Scientist: How can a small helical binder grip a surface where oily and aromatic side chains mingle with glutamines, which need hydrogen-bond partners once water is displaced? The target is a Retrotransposon Copia-like N-terminal domain-containing protein from Setaria.

Target sequence: MWPLEVTSPIQPPPNNRWYHKEHQQVLKVEVLVEQAQPPHFDGISYAKWKSSMREYLMAINAAFWNFVSVGITFPPEDATLSQDQALDFQHNYQALHLIKSSLCAKEFDKVDGLQSAKEVWDTLFINHQGT

Starting 76-residue minibinder: RARAILTFMEDLYALVNDIETFQEAGKYIQRIVRADAEGNDEEIDELLDQIANIPGMDPRRVRRVVREFMRRLRRR

This is the structural model for those sequences.
Amino acid sequence: MWPLEVTSPIQPPPNNRWYHKEHQQVLKVEVLVEQAQPPHFDGISYAKWKSSMREYLMAINAAFWNFVSVGITFPPEDATLSQDQALDFQHNYQALHLIKSSLCAKEFDKVDGLQSAKEVWDTLFINHQGT
Amino acid sequence: RARAILTFMEDLYALVNDIETFQEAGKYIQRIVRADAEGNDEEIDELLDQIANIPGMDPRRVRRVVREFMRRLRRR
């Protein structure tokens, strides 16, 4: 459980933590367990955070950045979900979670409830234009 | 049904606080999607029982999310 071991130097909402996978300690994959802490956004240094966060997402999985930049289309309510669609949404929610977990409480509150990584990213961009 | 599964994914991932737990939960989601496509309700039930035991997640909150998922899925 997240007993509290928030990603220590980065203080997102208490439920945000990033830790290693013991058996997935491979440098070639997007999972970089020793470097799993997302860069923290303090609400002030947006340009630095944006660049670092993009690099962080791409290092874990290039698909994350694709869903952040291009977005994802939700299927109709009655559609059958394919394995490929489920994987796409898994990546979208994973990227969404990583971005949200990087945010200080005030910035998190502004994007809480958004359901796509692109919506969160674009909202932060709009809110911080000119910074 | 796609939206029931997507709602489950969103709700479940909101409970996850580290990449390792996130990836483990994702493995269960993929198995659930496959079992759903195959009509294997028994496997879905087994997977949902196991998913509450993933280290790093609060079992009470997970079971609440699972119950809502089952409600949405089984109304069909």

Colleague: The structures here are computed, so every effect on binding is a prediction rather than a measurement.

Scientist: Binder F22, in helix 2, rests against target Q94 and H97. What is the expected effect of F22→M?

Colleague: It is expected to enhance binding, and becomes the template for subsequent substitutions. The pose shifts, and M22 meets target F64, Q94 and L98. Its flexible chain probably reaches a hydrophobic patch that the ring misses.

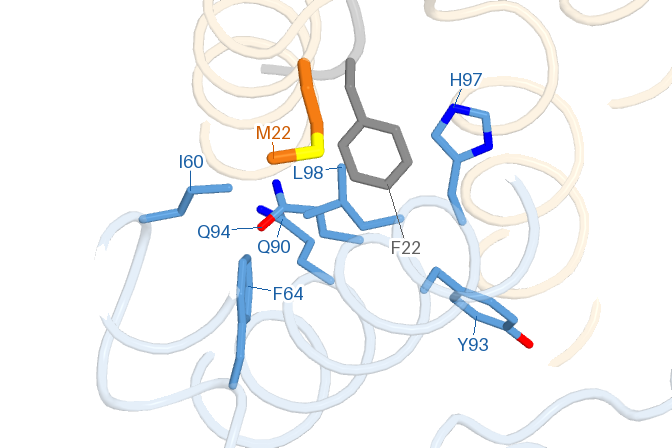
F22→M near target F64, Q94 and L98, with the old side chain gray, the new orange and target residues blue. Dashes in these pictures mark polar contacts in a single prediction; the text counts only contacts that most of the models share.

Scientist: Binder Y13, in helix 1, touches target Q90 and Y93 and hydrogen-bonds to Q94; binder A37 has no lasting contact. Do Y13→F and A37→Q favour binding?

Colleague: They favour it in the prediction, and both enter the template. F13 keeps the ring's packing, while Q37 hydrogen-bonds to target L81's backbone. Either could be responsible.

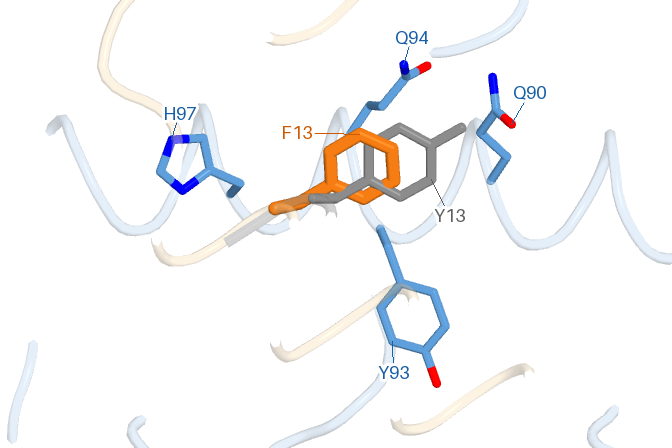
Y13→F beside target Q90, Y93, Q94 and H97.

Scientist: Binder G26 grazes target Q90 and Q94. What is the consequence of G26→Y?

Colleague: Greatly reduced predicted binding. No reliable pose emerges; possibly there is no room for a ring.

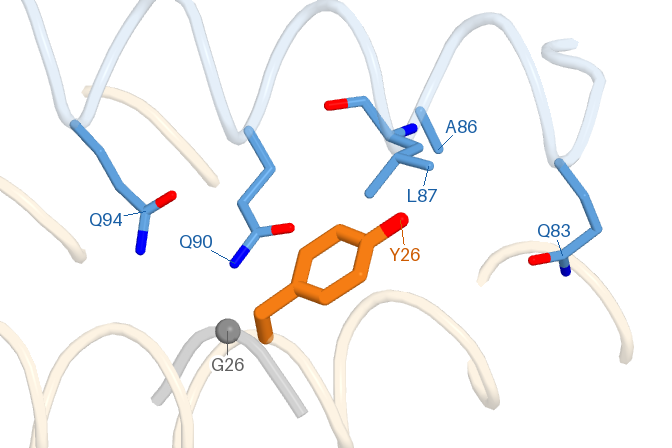
G26→Y near target Q90 and Q94.

Scientist: Binder R3 touches target E77, and binder I19 meets target V33 and I60. Will R3→N with I19→F bind worse?

Colleague: Yes, far worse, as modelled. In a different pose, N3 has no stable contact and F19 lies by target F74, L81 and F89. The ring may prefer that patch, though neither substitution is isolated.

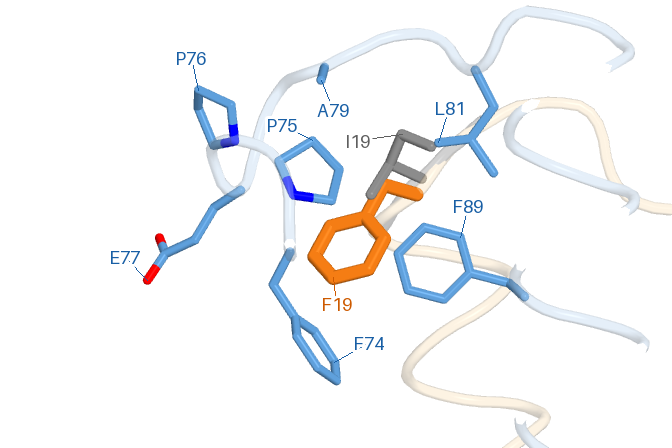
I19→F near target F74, L81 and F89, with the old binder overlaid on the new pose.

Scientist: Binder Q30 hydrogen-bonds to target Q83, Q90 and A86's backbone, a turn from the binder's lightly touching G26. Is G26→P with Q30→E worse than the template?

Colleague: Yes, it is predicted to be worse. P26 adds no contact, and E30 keeps only its backbone bond to target Q83. Glutamate lacks the amide donor and proline can strain helices, so either may hurt.

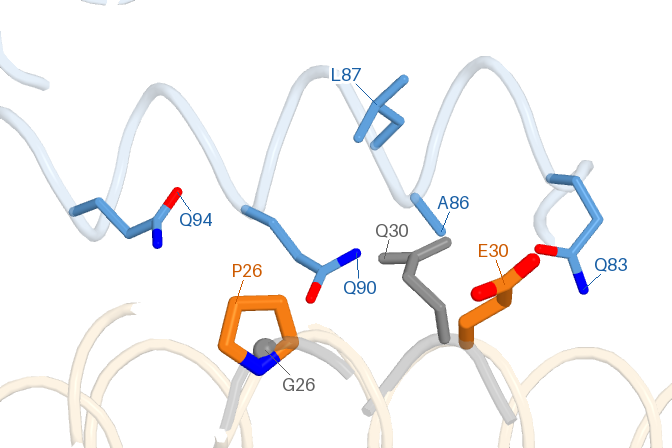
Q30→E and G26→P near target Q83, A86 and Q90.

Scientist: Binder F13 covers target Q90, Y93 and Q94, while binder M22 reaches F64 and L98. Is F13→H with M22→F an improvement?

Colleague: No, a large predicted step backward. H13 touches only target Y93, and F22 trades the hydrophobic patch for H97. Both losses plausibly contribute.

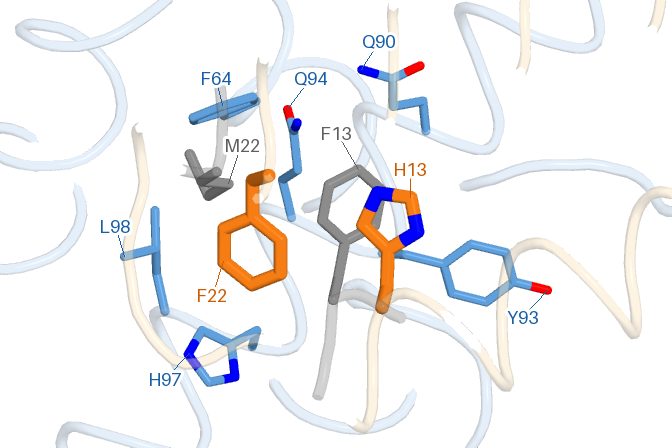
M22→F and F13→H near target F64, Y93 and H97.

Scientist: Binder A2 touches target L81 and shares a backbone hydrogen bond with A79; binder Q23 has no regular partner. What should A2→V with Q23→N do?

Colleague: Little effect is expected, so the template stays. V2 keeps target L81 but loses the bond, and N23 only brushes Q94.

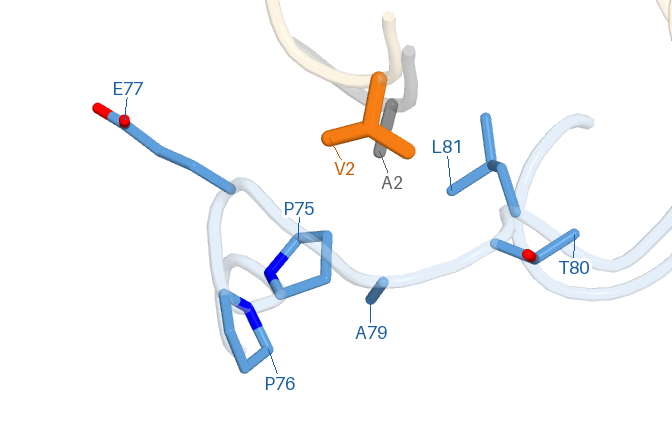
A2→V near target A79 and L81.

Scientist: Binder R34 skims target Q83. Does R34→T favour or disfavour binding?

Colleague: Neither, in the prediction. T34 hydrogen-bonds to that glutamine, perhaps merely replacing a bond to water.

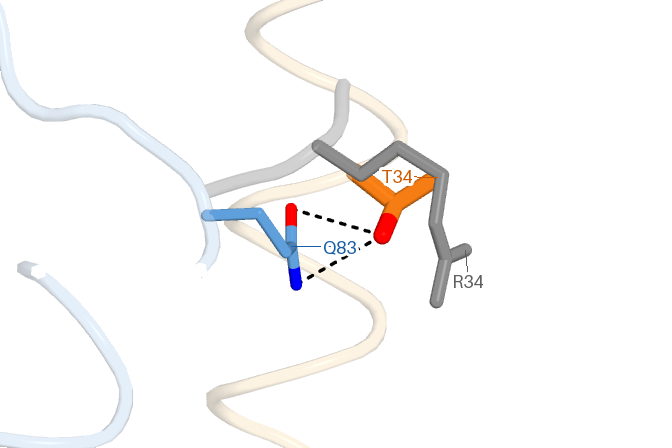
R34→T beside target Q83.

Scientist: Binder L6 nestles among target F74, P75, L81, F89 and Y93. How would you summarise L6→Y?

Colleague: Essentially unaltered predicted binding. Y6 keeps the three aromatic partners, and ring packing may offset losing the other two.

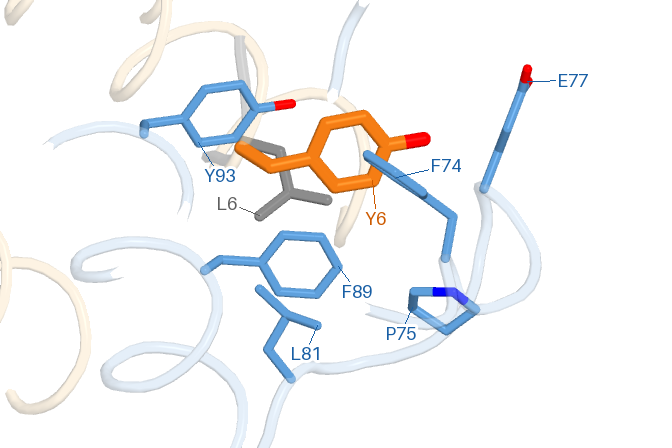
L6→Y among target F74, F89 and Y93.

Scientist: Binder E10 leans on target Y93, while binder Q23 remains free. Will E10→D with Q23→D bind worse?

Colleague: No, better, as computed, and both join the template. D10 keeps target Y93 and hydrogen-bonds to H97 and Q115; D23 grazes Q94. The shorter carboxylate at position 10 may be better placed, but its contribution is not isolated.

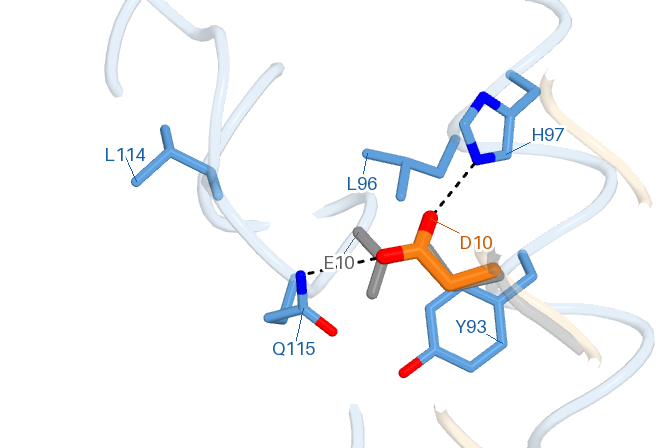
E10→D near target Y93, H97 and Q115.

Scientist: Binder M9 spans target A86, F89, Q90 and Y93, and binder V33 also touches A86. Is M9→L with V33→I worse than the template?

Colleague: Yes, modelled binding is worse. I33 retains its partner, but L9 loses target A86 and Q90, suggesting that methionine's reach matters.

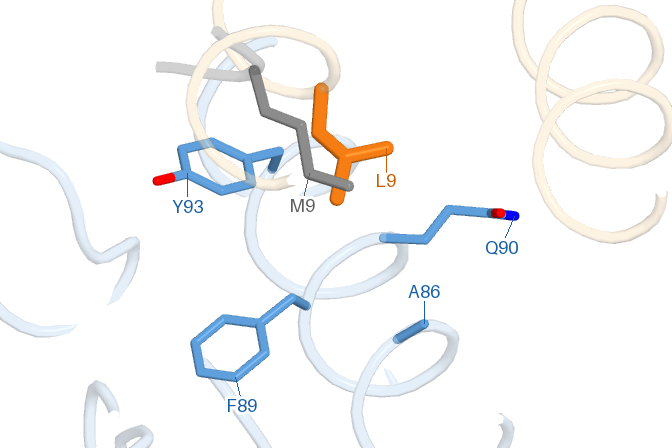
M9→L beside target A86, F89, Q90 and Y93.

Scientist: Binder R34 brushes target Q83, and binder Q37 bonds to target L81's backbone. Does R34→Q with Q37→N improve things?

Colleague: No, it is predicted to be on par. Both contacts persist, so the shorter amide apparently suffices.

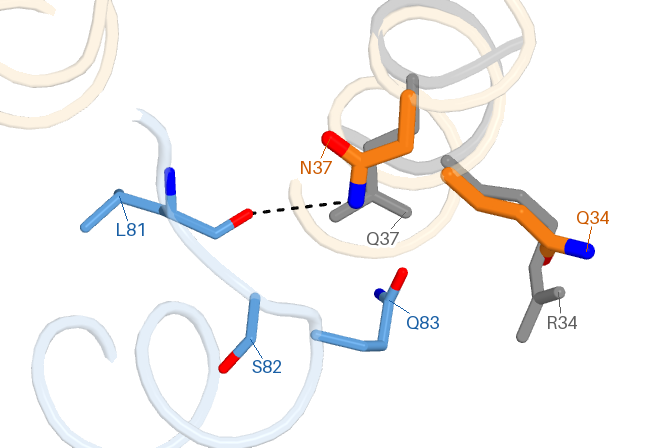
Q37→N and R34→Q near target L81 and Q83.

Scientist: Binder A2 now touches just target L81. What is expected of A2→V alone?

Colleague: No appreciable change in predicted binding. V2 adds target P75 and E77, but binder I5 loses target L81, perhaps cancelling the gain.

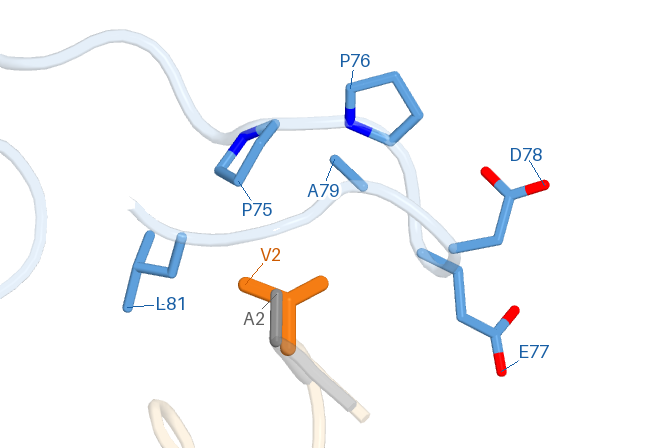
A2→V near target P75, E77 and L81.

Scientist: Binder A14 skims target H97, and binder I19 contacts target I60. Do A14→G and I19→M favour binding?

Colleague: They are predicted to disfavour it. G14 still skims its partner and M19 adds target F64 and L98, so the contacts don't explain the result. Glycine may destabilise helix 1.

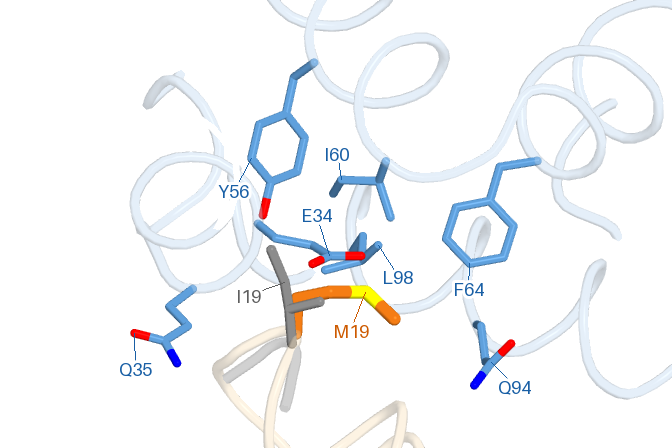
I19→M near target I60, F64 and L98.

Scientist: Binder M9 has its four partners, and R34 its faint contact with target Q83. What follows from M9→I with R34→H?

Colleague: Reduced predicted binding. H34 stays marginal, while I9 holds only target Y93. Like leucine, isoleucine may be too short here.

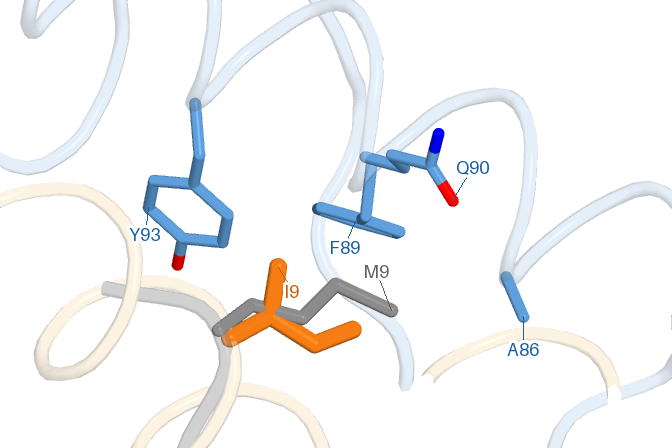
M9→I beside target A86, F89, Q90 and Y93.

Scientist: Binder Q30 bonds to target Q83, A86 and Q90, with binder V33 also against A86. Will Q30→T with V33→L bind worse?

Colleague: Yes, far worse in the prediction. The pose shifts: both new residues meet target S101, and T30 bonds to H97. Losing glutamine's network may unseat helix 2.

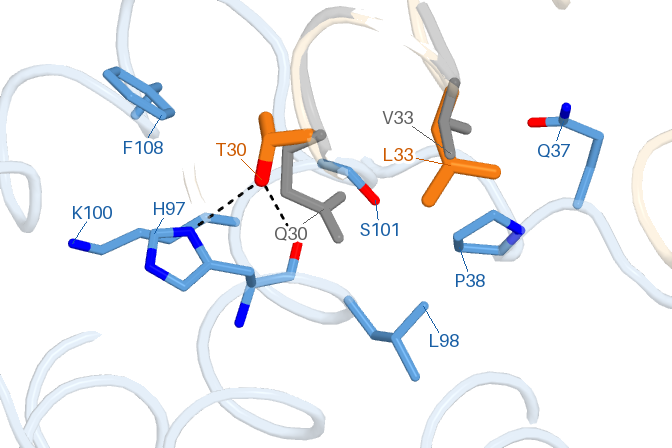
Q30→T and V33→L near target H97 and S101, with the old binder overlaid on the new pose.

Scientist: Binder E20 hardly reaches target Q35. Is E20→P worse than the template?

Colleague: Yes, predicted binding is much worse. P20 has no lasting contact, the pose moves, and binder L6, M9 and D10 each lose an interaction. Proline probably distorts the backbone early in helix 2.

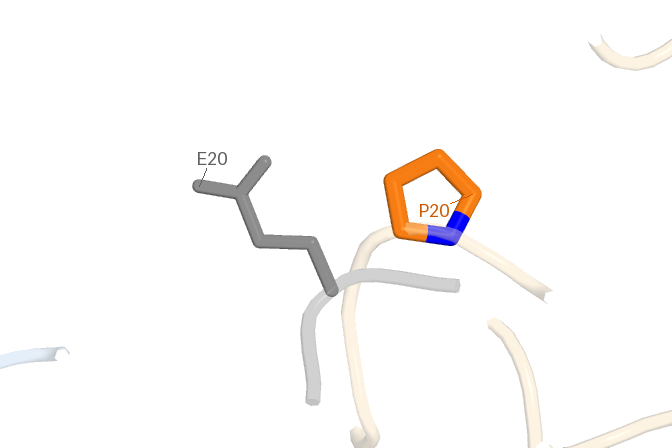
E20→P, with the old binder overlaid on the new pose and no target residue close enough to draw.

Scientist: Binder F13 lies against target Q90, Y93, Q94 and H97. Is F13→R an improvement?

Colleague: No, a large step backward, as modelled. The pose shifts, and R13 retains only target Y93 while approaching K100. Lost ring packing and repulsion between positive charges are likely causes.

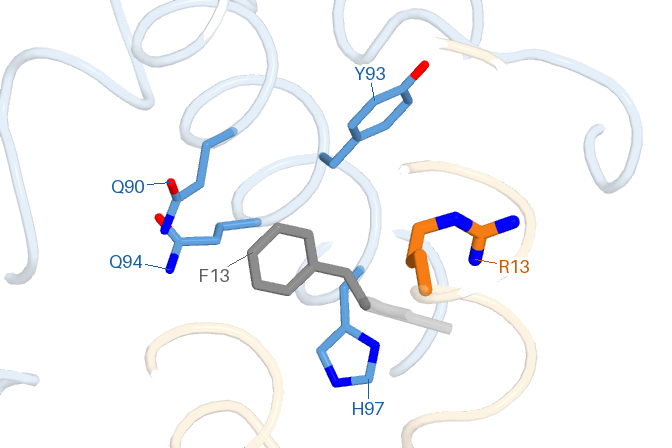
F13→R beside target Q90, Y93, Q94 and H97.

Scientist: Which design is best overall?

Colleague: The template carrying F22→M, Y13→F, A37→Q, E10→D and Q23→D, predicted to bind far better than the start.

Final sequence: RARAILTFMDDLFALVNDIETMDEAGKYIQRIVRADQEGNDEEIDELLDQIANIPGMDPRRVRRVVREFMRRLRRR

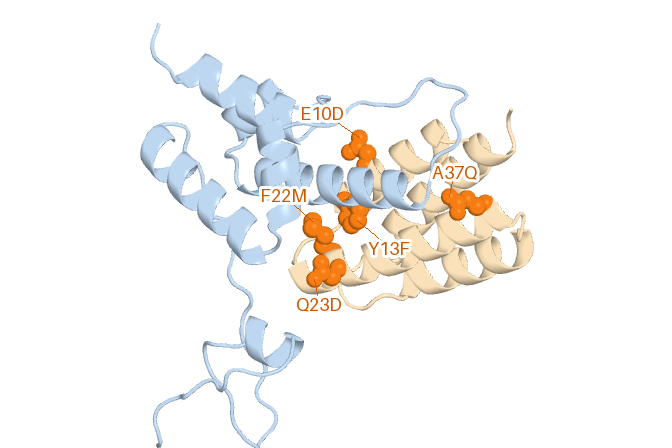
The final complex, with the target pale blue, the binder pale orange and substituted side chains as orange spheres.

Scientist: What does this target want from a binder?

Colleague: On helix 1, the predictions favour leucine or tyrosine at position 6 against target F74, F89 and Y93, a long, unbranched methionine at 9, and phenylalanine at 13. Beside them, aspartate at 10 bonds to target H97 and Q115.

On helix 2, they favour flexible methionine at 22 near target L98, tiny glycine at 26, and glutamine at 30 for its hydrogen-bond network. Binder I19 and V33 supply aliphatic packing, and either amide at 37 reaches target L81's backbone.

They argue against bulk at 26, proline at 20 and arginine at 13. Less certainly, since these substitutions come paired with others, they disfavour branching at 9, histidine at 13, glycine at 14, a ring at 19, and glutamate or threonine at 30.